Our target is a bacterial ferrous iron transporter FeoA-like domain-containing protein.

Here is its sequence: MDLSKVKVGKTVIIKKINLKGTLKRKFMDMGILEGEMVTLEKIAPMGDPLEVTIKNYKLSLRKNEASLIEVEEVQ

And here is the starting minibinder: MALFVFVEGDIVNVIIDDNGKYTTYKIPLKELEGKEVVIPTDVKAEGEPVKYFDEKHEIDVFAQLDKNGKLKVYYKKV

In silico complex, binder last:
Amino acid sequence: MDLSKVKVGKTVIIKKINLKGTLKRKFMDMGILEGEMVTLEKIAPMGDPLEVTIKNYKLSLRKNEASLIEVEEVQ
Amino acid sequence: MALFVFVEGDIVNVIIDDNGKYTTYKIPLKELEGKEVVIPTDVKAEGEPVKYFDEKHEIDVFAQLDKNGKLKVYYKKV
Repeated sequence: MDLSKVKVGKTVIIKKINLKGTLKRKFMDMGILEGEMVTLEKIAPMGDPLEVTIKNYKLSLRKNEASLIEVEEVQ
Repeated sequence: MALFVFVEGDIVNVIIDDNGKYTTYKIPLKELEGKEVVIPTDVKAEGEPVKYFDEKHEIDVFAQLDKNGKLKVYYKKV
């Protein structure tokens, strides 16, 4: 499943980053890496953007960016 | 309370969600060149900045509410 489909309040593990080029590199520099945990904190009123926590800081992501980040639920 | 930041075109959008009460601030990027914009709000919260990366302009945009109800918005070139 992708990060844009995570239920608010859930923590998930990043499995694959389908972004390309400069955006992929920048997201990786910001801590969006395979094996890292991310928490979906809130979703804006129209479903875009999303607020997430990664590495103890808050990041806003557009829905189309989040949809390209594959995640796995924490069991 | 949640704080969202993103850029569409040349406009920074900041959304404050105060328990379902939403306020949107729109700030032209030109107004942020070389300075921080400070907007008074009626929401008093102390928190970490929220970051958004805007690929078009290659900038990191930050928004933060402080305990005095000031919304601070700025960006840094990447």

Every structure and binding effect we discuss is a computational prediction, not a measurement.

In round one, the binder gets tyrosine in place of both Pro49 and Glu55: predicted binding deteriorates versus the start, our running best. Position 49 still only grazes the target's Lys58, while Tyr55 settles against its Thr22 and Leu23. That added contact doesn't explain the decline.

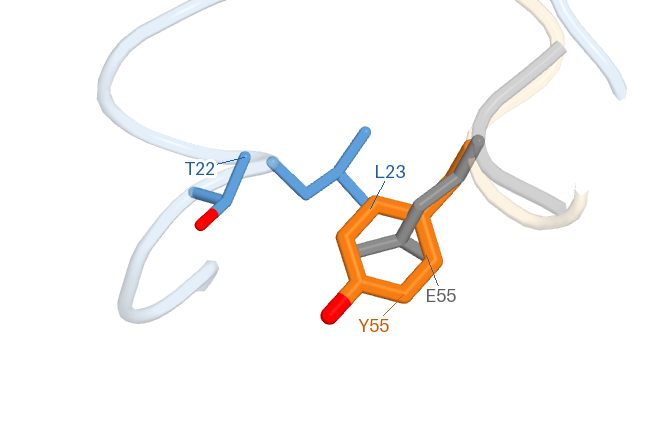
Tyrosine in place of Glu55 near target Thr22 and Leu23, with the old side chain gray, the new one orange and the target's residues blue. Throughout, dashed lines are the polar contacts of just the one model drawn; a bond that most other predictions lack is treated as absent in the text.

Should we put threonine in place of Val5 and tyrosine in place of Glu8, recognition of the target is expected to deteriorate sharply. Thr5 keeps the backbone hydrogen bond to target Ser60, but uncharged Tyr8 gives up the salt bridge to target Arg62. That loss may contribute, as may the added polarity in the strand.

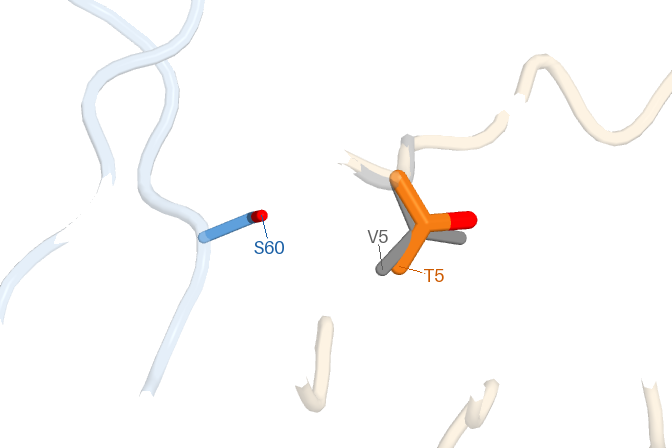
Threonine in place of Val5, with target Ser60.

In round three, tyrosine in place of Phe4 and glutamine in place of Phe6 are predicted to weaken binding greatly. Tyr4 hydrogen-bonds to the backbone of target Ile43 but leaves target Leu50, and both Gln6 and the binder's Glu8 let go of target Arg62. This strand may need its nonpolar rings.

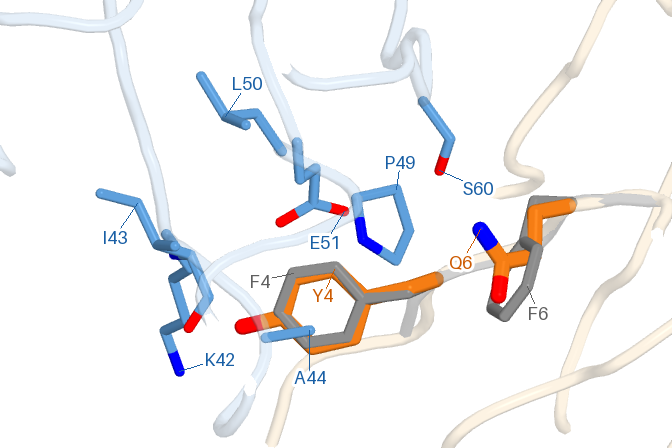
Tyrosine in place of Phe4 and glutamine in place of Phe6, with target Ile43, Pro49 and Leu50.

Next, tryptophan in place of Tyr52 with arginine in place of Asp60 severely weakens modelled binding. The larger ring reaches target Leu61, but the salt bridge from Asp60 to target Lys26 disappears. Offering that lysine another positive charge is a plausible cost.

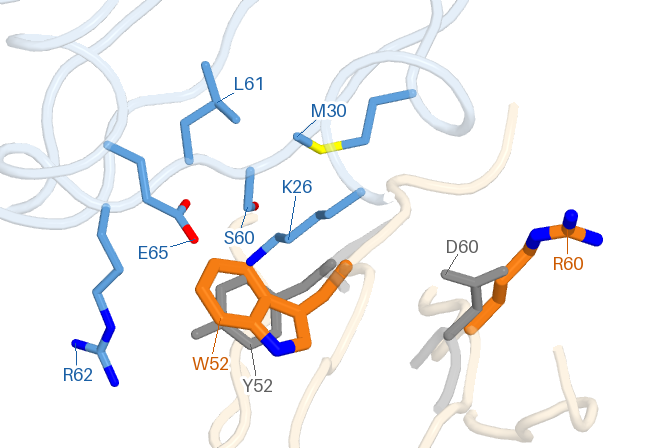
Tryptophan in place of Tyr52 and arginine in place of Asp60, with target Lys26, Ser60, Leu61 and Arg62.

With arginine in place of Phe53 and isoleucine in place of Asp60, computed binding falls steeply. Arg53 still touches Lys26 and Met30 on the target's helix but loses Leu23, and Ile60 cannot form the salt bridge. We have probably spoiled both hydrophobic packing and charge pairing.

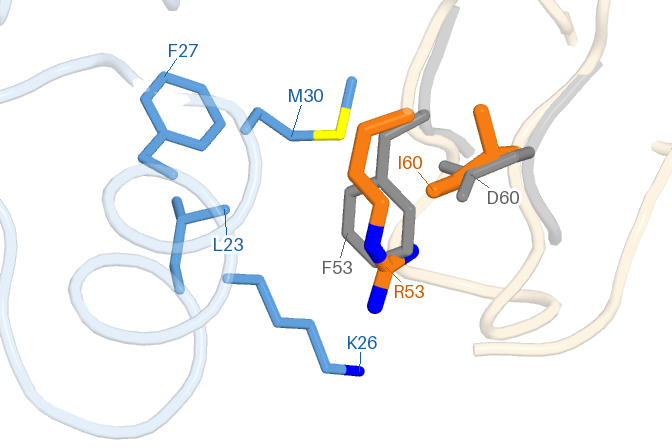
Arginine in place of Phe53 and isoleucine in place of Asp60, with target Leu23, Lys26 and Met30.

Round six brings glutamate in place of Asp17 and isoleucine in place of Lys51: predicted binding improves. The longer Glu17 reaches target Lys42 for a salt bridge. Ile51 preserves the backbone pairing with target Lys58 and Ser60 while removing a positive charge near target Lys26. Either could help, and both enter the running best.

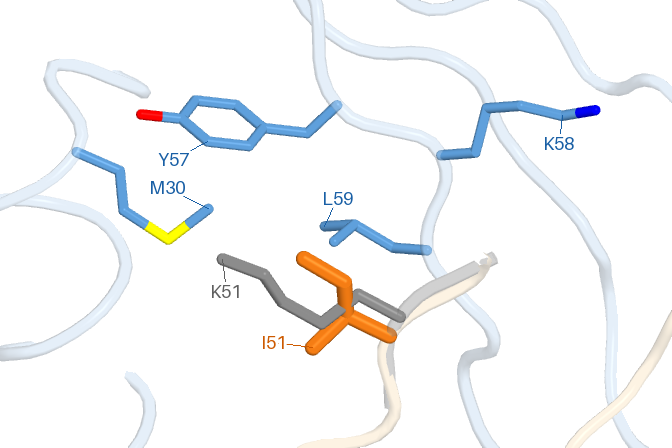
Isoleucine in place of Lys51, with target Met30, Tyr57, Lys58 and Leu59.

Should we now put serine in place of Ala2 and phenylalanine in place of Tyr52, recognition is expected to stay about the same. Ser2 still rests on target Lys42, and Phe52 on target Ser60 and Arg62, suggesting the tyrosine hydroxyl is dispensable. We keep neither substitution.

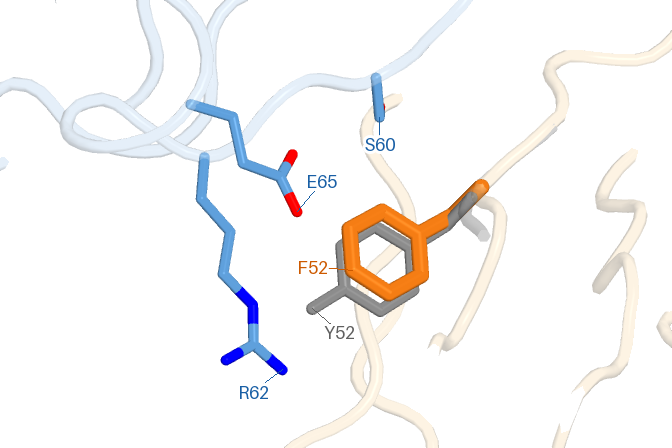
Phenylalanine in place of Tyr52, with target Ser60, Arg62 and Glu65.

In round eight, tyrosine in place of Ala2 and phenylalanine in place of Tyr52 are predicted to strengthen binding. Tyr2 spreads across target Glu41 and Lys42, although the binder's Glu17 loses its salt bridge. Only position 2 differs from the previous round, which points to that ring's broader packing. Both substitutions go forward.

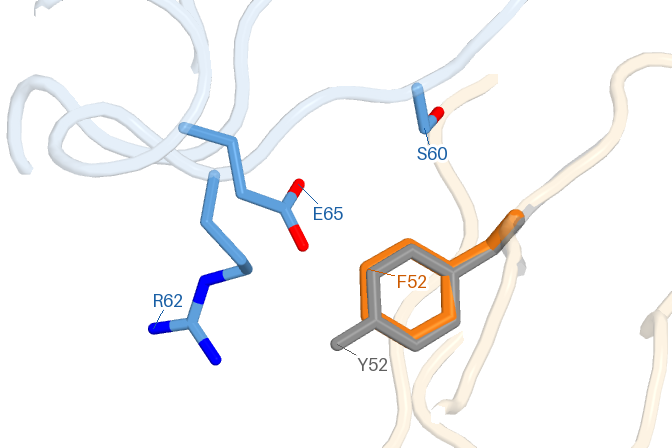
Phenylalanine in place of Tyr52, beside target Ser60 and Arg62.

Aspartate in place of Tyr22, together with glutamine in place of Phe52, weakens modelled binding. Asp22 stays against target Pro45, but Gln52 loses target Arg62, and the binder's Phe53 slips off target Phe27 and Met30. Flat rings may simply cover proline and arginine better.

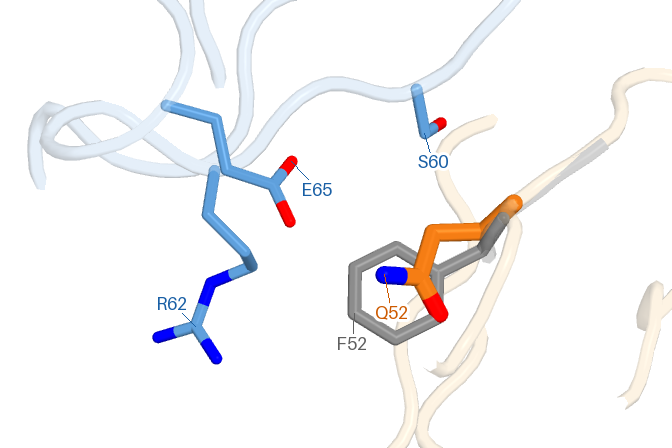
Glutamine in place of Phe52, with target Ser60 and Arg62.

With tryptophan in place of Phe4 and lysine in place of Glu8, computed binding deteriorates. Trp4 touches the same target residues as phenylalanine. Glu8 by now only brushes target Arg62, but lysine could be repelled there, and the binder's Phe6 also loses that arginine.

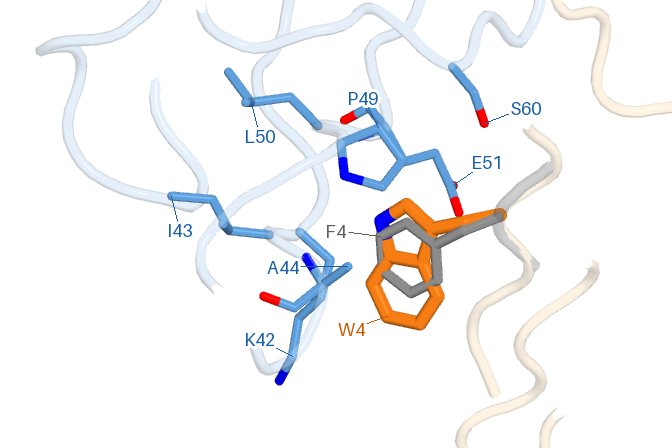
Tryptophan in place of Phe4, with target Lys42 to Ala44 and Pro49 to Glu51.

Round eleven has aspartate in place of Val7 and tyrosine in place of Ile51: predicted binding drops far below the running best. Asp7 gains no real hold on target Arg62. Tyr51 reaches target Met30 and Tyr57, while the binder's Phe53 loses target Phe27, Met30 and Leu59, perhaps crowded out by the new ring.

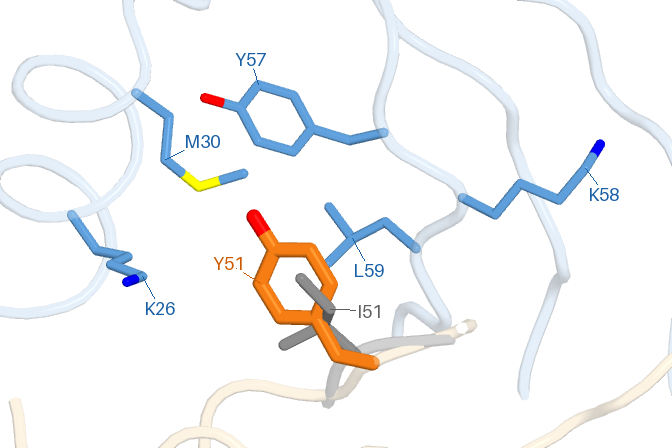
Tyrosine in place of Ile51, with target Met30, Tyr57 and Leu59.

Should we put glycine in place of Phe4 and methionine in place of Glu55, recognition is expected to suffer badly. Glycine presumably leaves a hollow where the ring lay against target Lys42 to Ala44 and Pro49 to Glu51. Met55 keeps its packing but loses the hydrogen bond to the backbone of target Leu23.

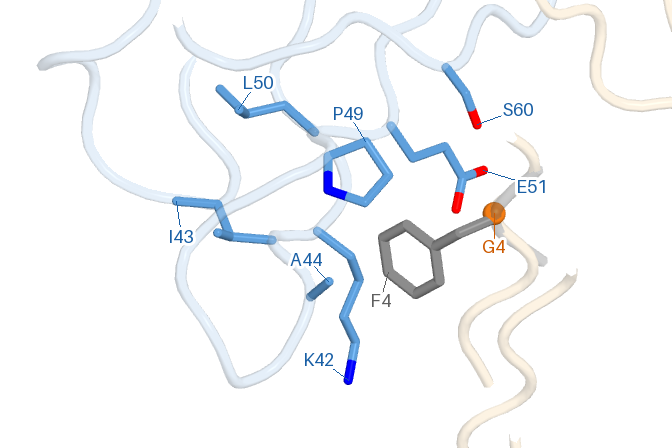
Glycine in place of Phe4, with target Lys42 to Ala44 and Pro49 to Glu51.

In round thirteen, aspartate in place of Phe4 and tyrosine in place of Glu8 are predicted to weaken binding greatly. The binder cannot be placed reliably, so we have no new contacts to read. A carboxylate would likely be unwelcome in the ring's site, next to target Glu51.

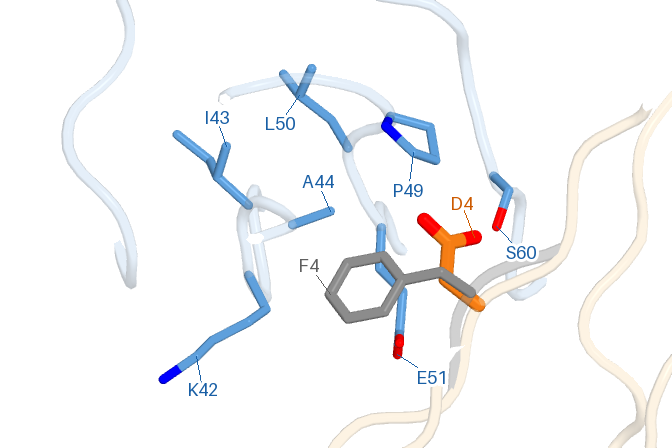
Aspartate in place of Phe4, laid onto the earlier design's pose, with target Lys42, Pro49 and Glu51.

Histidine in place of Val50 with leucine in place of Phe52 sharply weakens modelled binding. His50 keeps target Lys58 but loses Leu59 and Ser60 beside it, and Leu52 no longer meets target Arg62. The fit along these paired strands seems sensitive to shape.

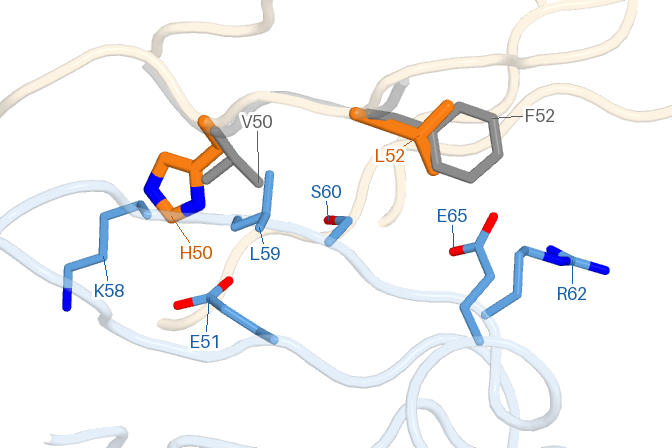
Histidine in place of Val50 and leucine in place of Phe52, with target Lys58, Leu59, Ser60 and Arg62.

With isoleucine in place of Val5 and valine in place of Glu48, computed binding improves. Ile5 retains the backbone hydrogen bond to target Ser60. Val48 lies against target Lys58, which glutamate hardly touched, perhaps using the lysine's hydrocarbon stem. We can't divide the credit, and both join the running best.

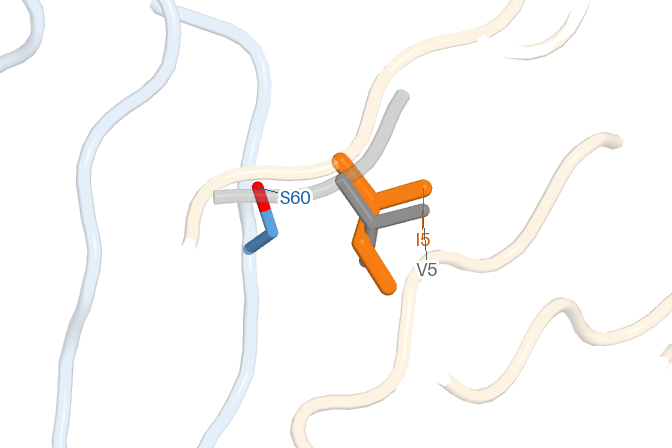
Isoleucine in place of Val5, with target Ser60.

Round sixteen puts methionine in place of Tyr22 and leucine in place of Ile51: predicted binding deteriorates. Both positions keep their partners, though the binder's Val50 comes away from target Leu59 and Ser60. Isoleucine, branched close to the backbone, may support the strand better.

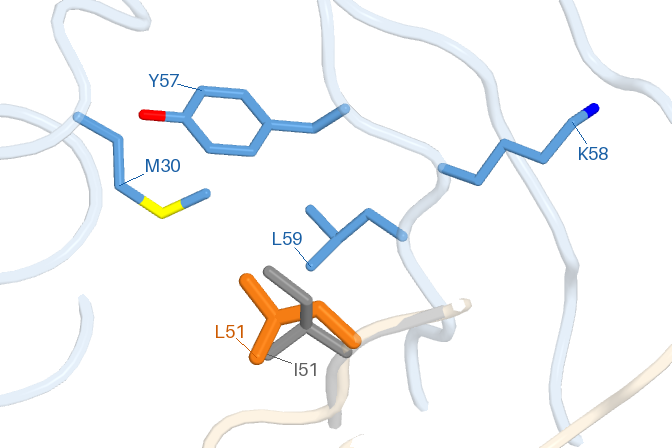
Leucine in place of Ile51, with target Lys58 and Leu59.

Should we put tyrosine in place of Phe4 and aspartate in place of Pro49 in the binder, recognition is expected to deteriorate sharply. Tyr4 again loses target Leu50, hinting that its hydroxyl fits poorly. Asp49 only skims target Lys58, but the binder's Val48 loses that lysine, so removing the proline may also loosen the loop.

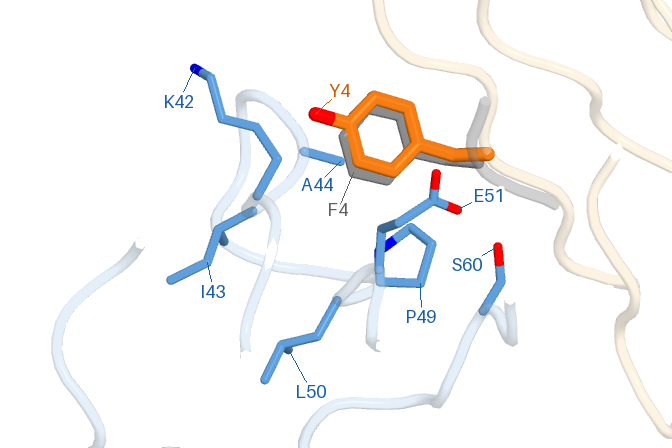
Tyrosine in place of Phe4, with target Ile43, Pro49 and Leu50.

In round eighteen, alanine in place of Glu8 and tryptophan in place of Glu55 are predicted to weaken binding greatly. Position 8 has no lasting contact before or after. Trp55 scarcely meets target Thr22 and loses the hydrogen bond to the backbone of target Leu23, making it the likelier cause.

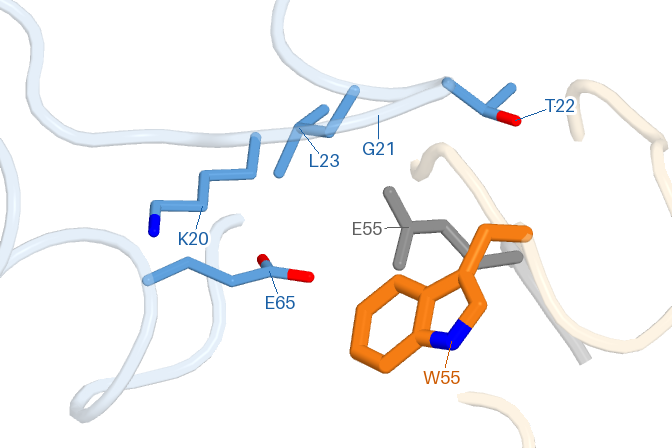
Tryptophan in place of Glu55, with target Thr22, Leu23 and Glu65.

Tryptophan in place of Phe4 with threonine in place of Val78 leaves modelled binding about unchanged, so the running best stands. Trp4 keeps the ring's packing and adds hydrogen bonds to the target backbone at Lys42 and Pro49, while position 78 stays peripheral. Tryptophan seems tolerated, which casts suspicion on Lys8 in round ten.

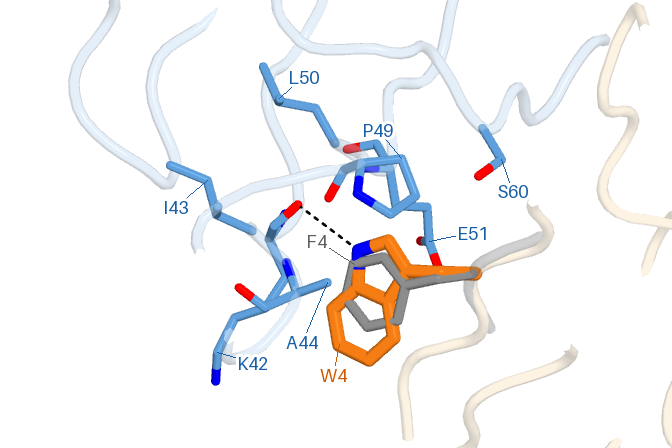
Tryptophan in place of Phe4, with target Lys42, Pro49 and Leu50.

Our overall best comes from round fifteen and carries Tyr2, Ile5, Glu17, Val48, Ile51 and Phe52. It is predicted to bind far better than the start, with a confidently modelled interface.

Here is its sequence: MYLFIFVEGDIVNVIIEDNGKYTTYKIPLKELEGKEVVIPTDVKAEGVPVIFFDEKHEIDVFAQLDKNGKLKVYYKKV

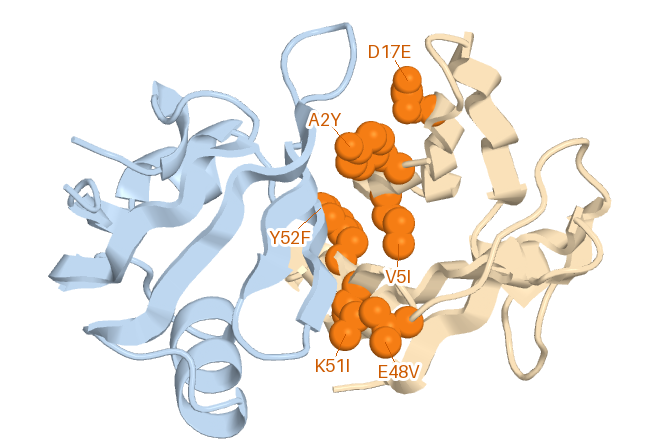
The whole final complex, with the target pale blue, the binder pale orange and the side chains that differ from the start as orange spheres.

So what does this target want? The predictions favor binder strands anchored by backbone hydrogen bonds to the target's Glu51, Lys58 and Ser60. On one strand, they favor tyrosine at binder position 2 and phenylalanine at 4 and 6, with tryptophan apparently acceptable at 4. Along the other and its approach loop, they favor branched hydrophobic residues at 48, 50 and 51, then a six-membered aromatic ring at 52 against target Arg62 and phenylalanine at 53 against the target's helix. They also favor keeping the binder's Glu55 for the backbone of target Leu23, and its Asp60 for target Lys26.

Because substitutions came in pairs, the warnings are inferences. The predictions argue against glycine, aspartate or tyrosine at binder position 4, against trading the rings at 6, 52 and 53 for polar side chains, against bulky rings at 51 and 55, and against positive charges facing the target's Lys26 or Arg62.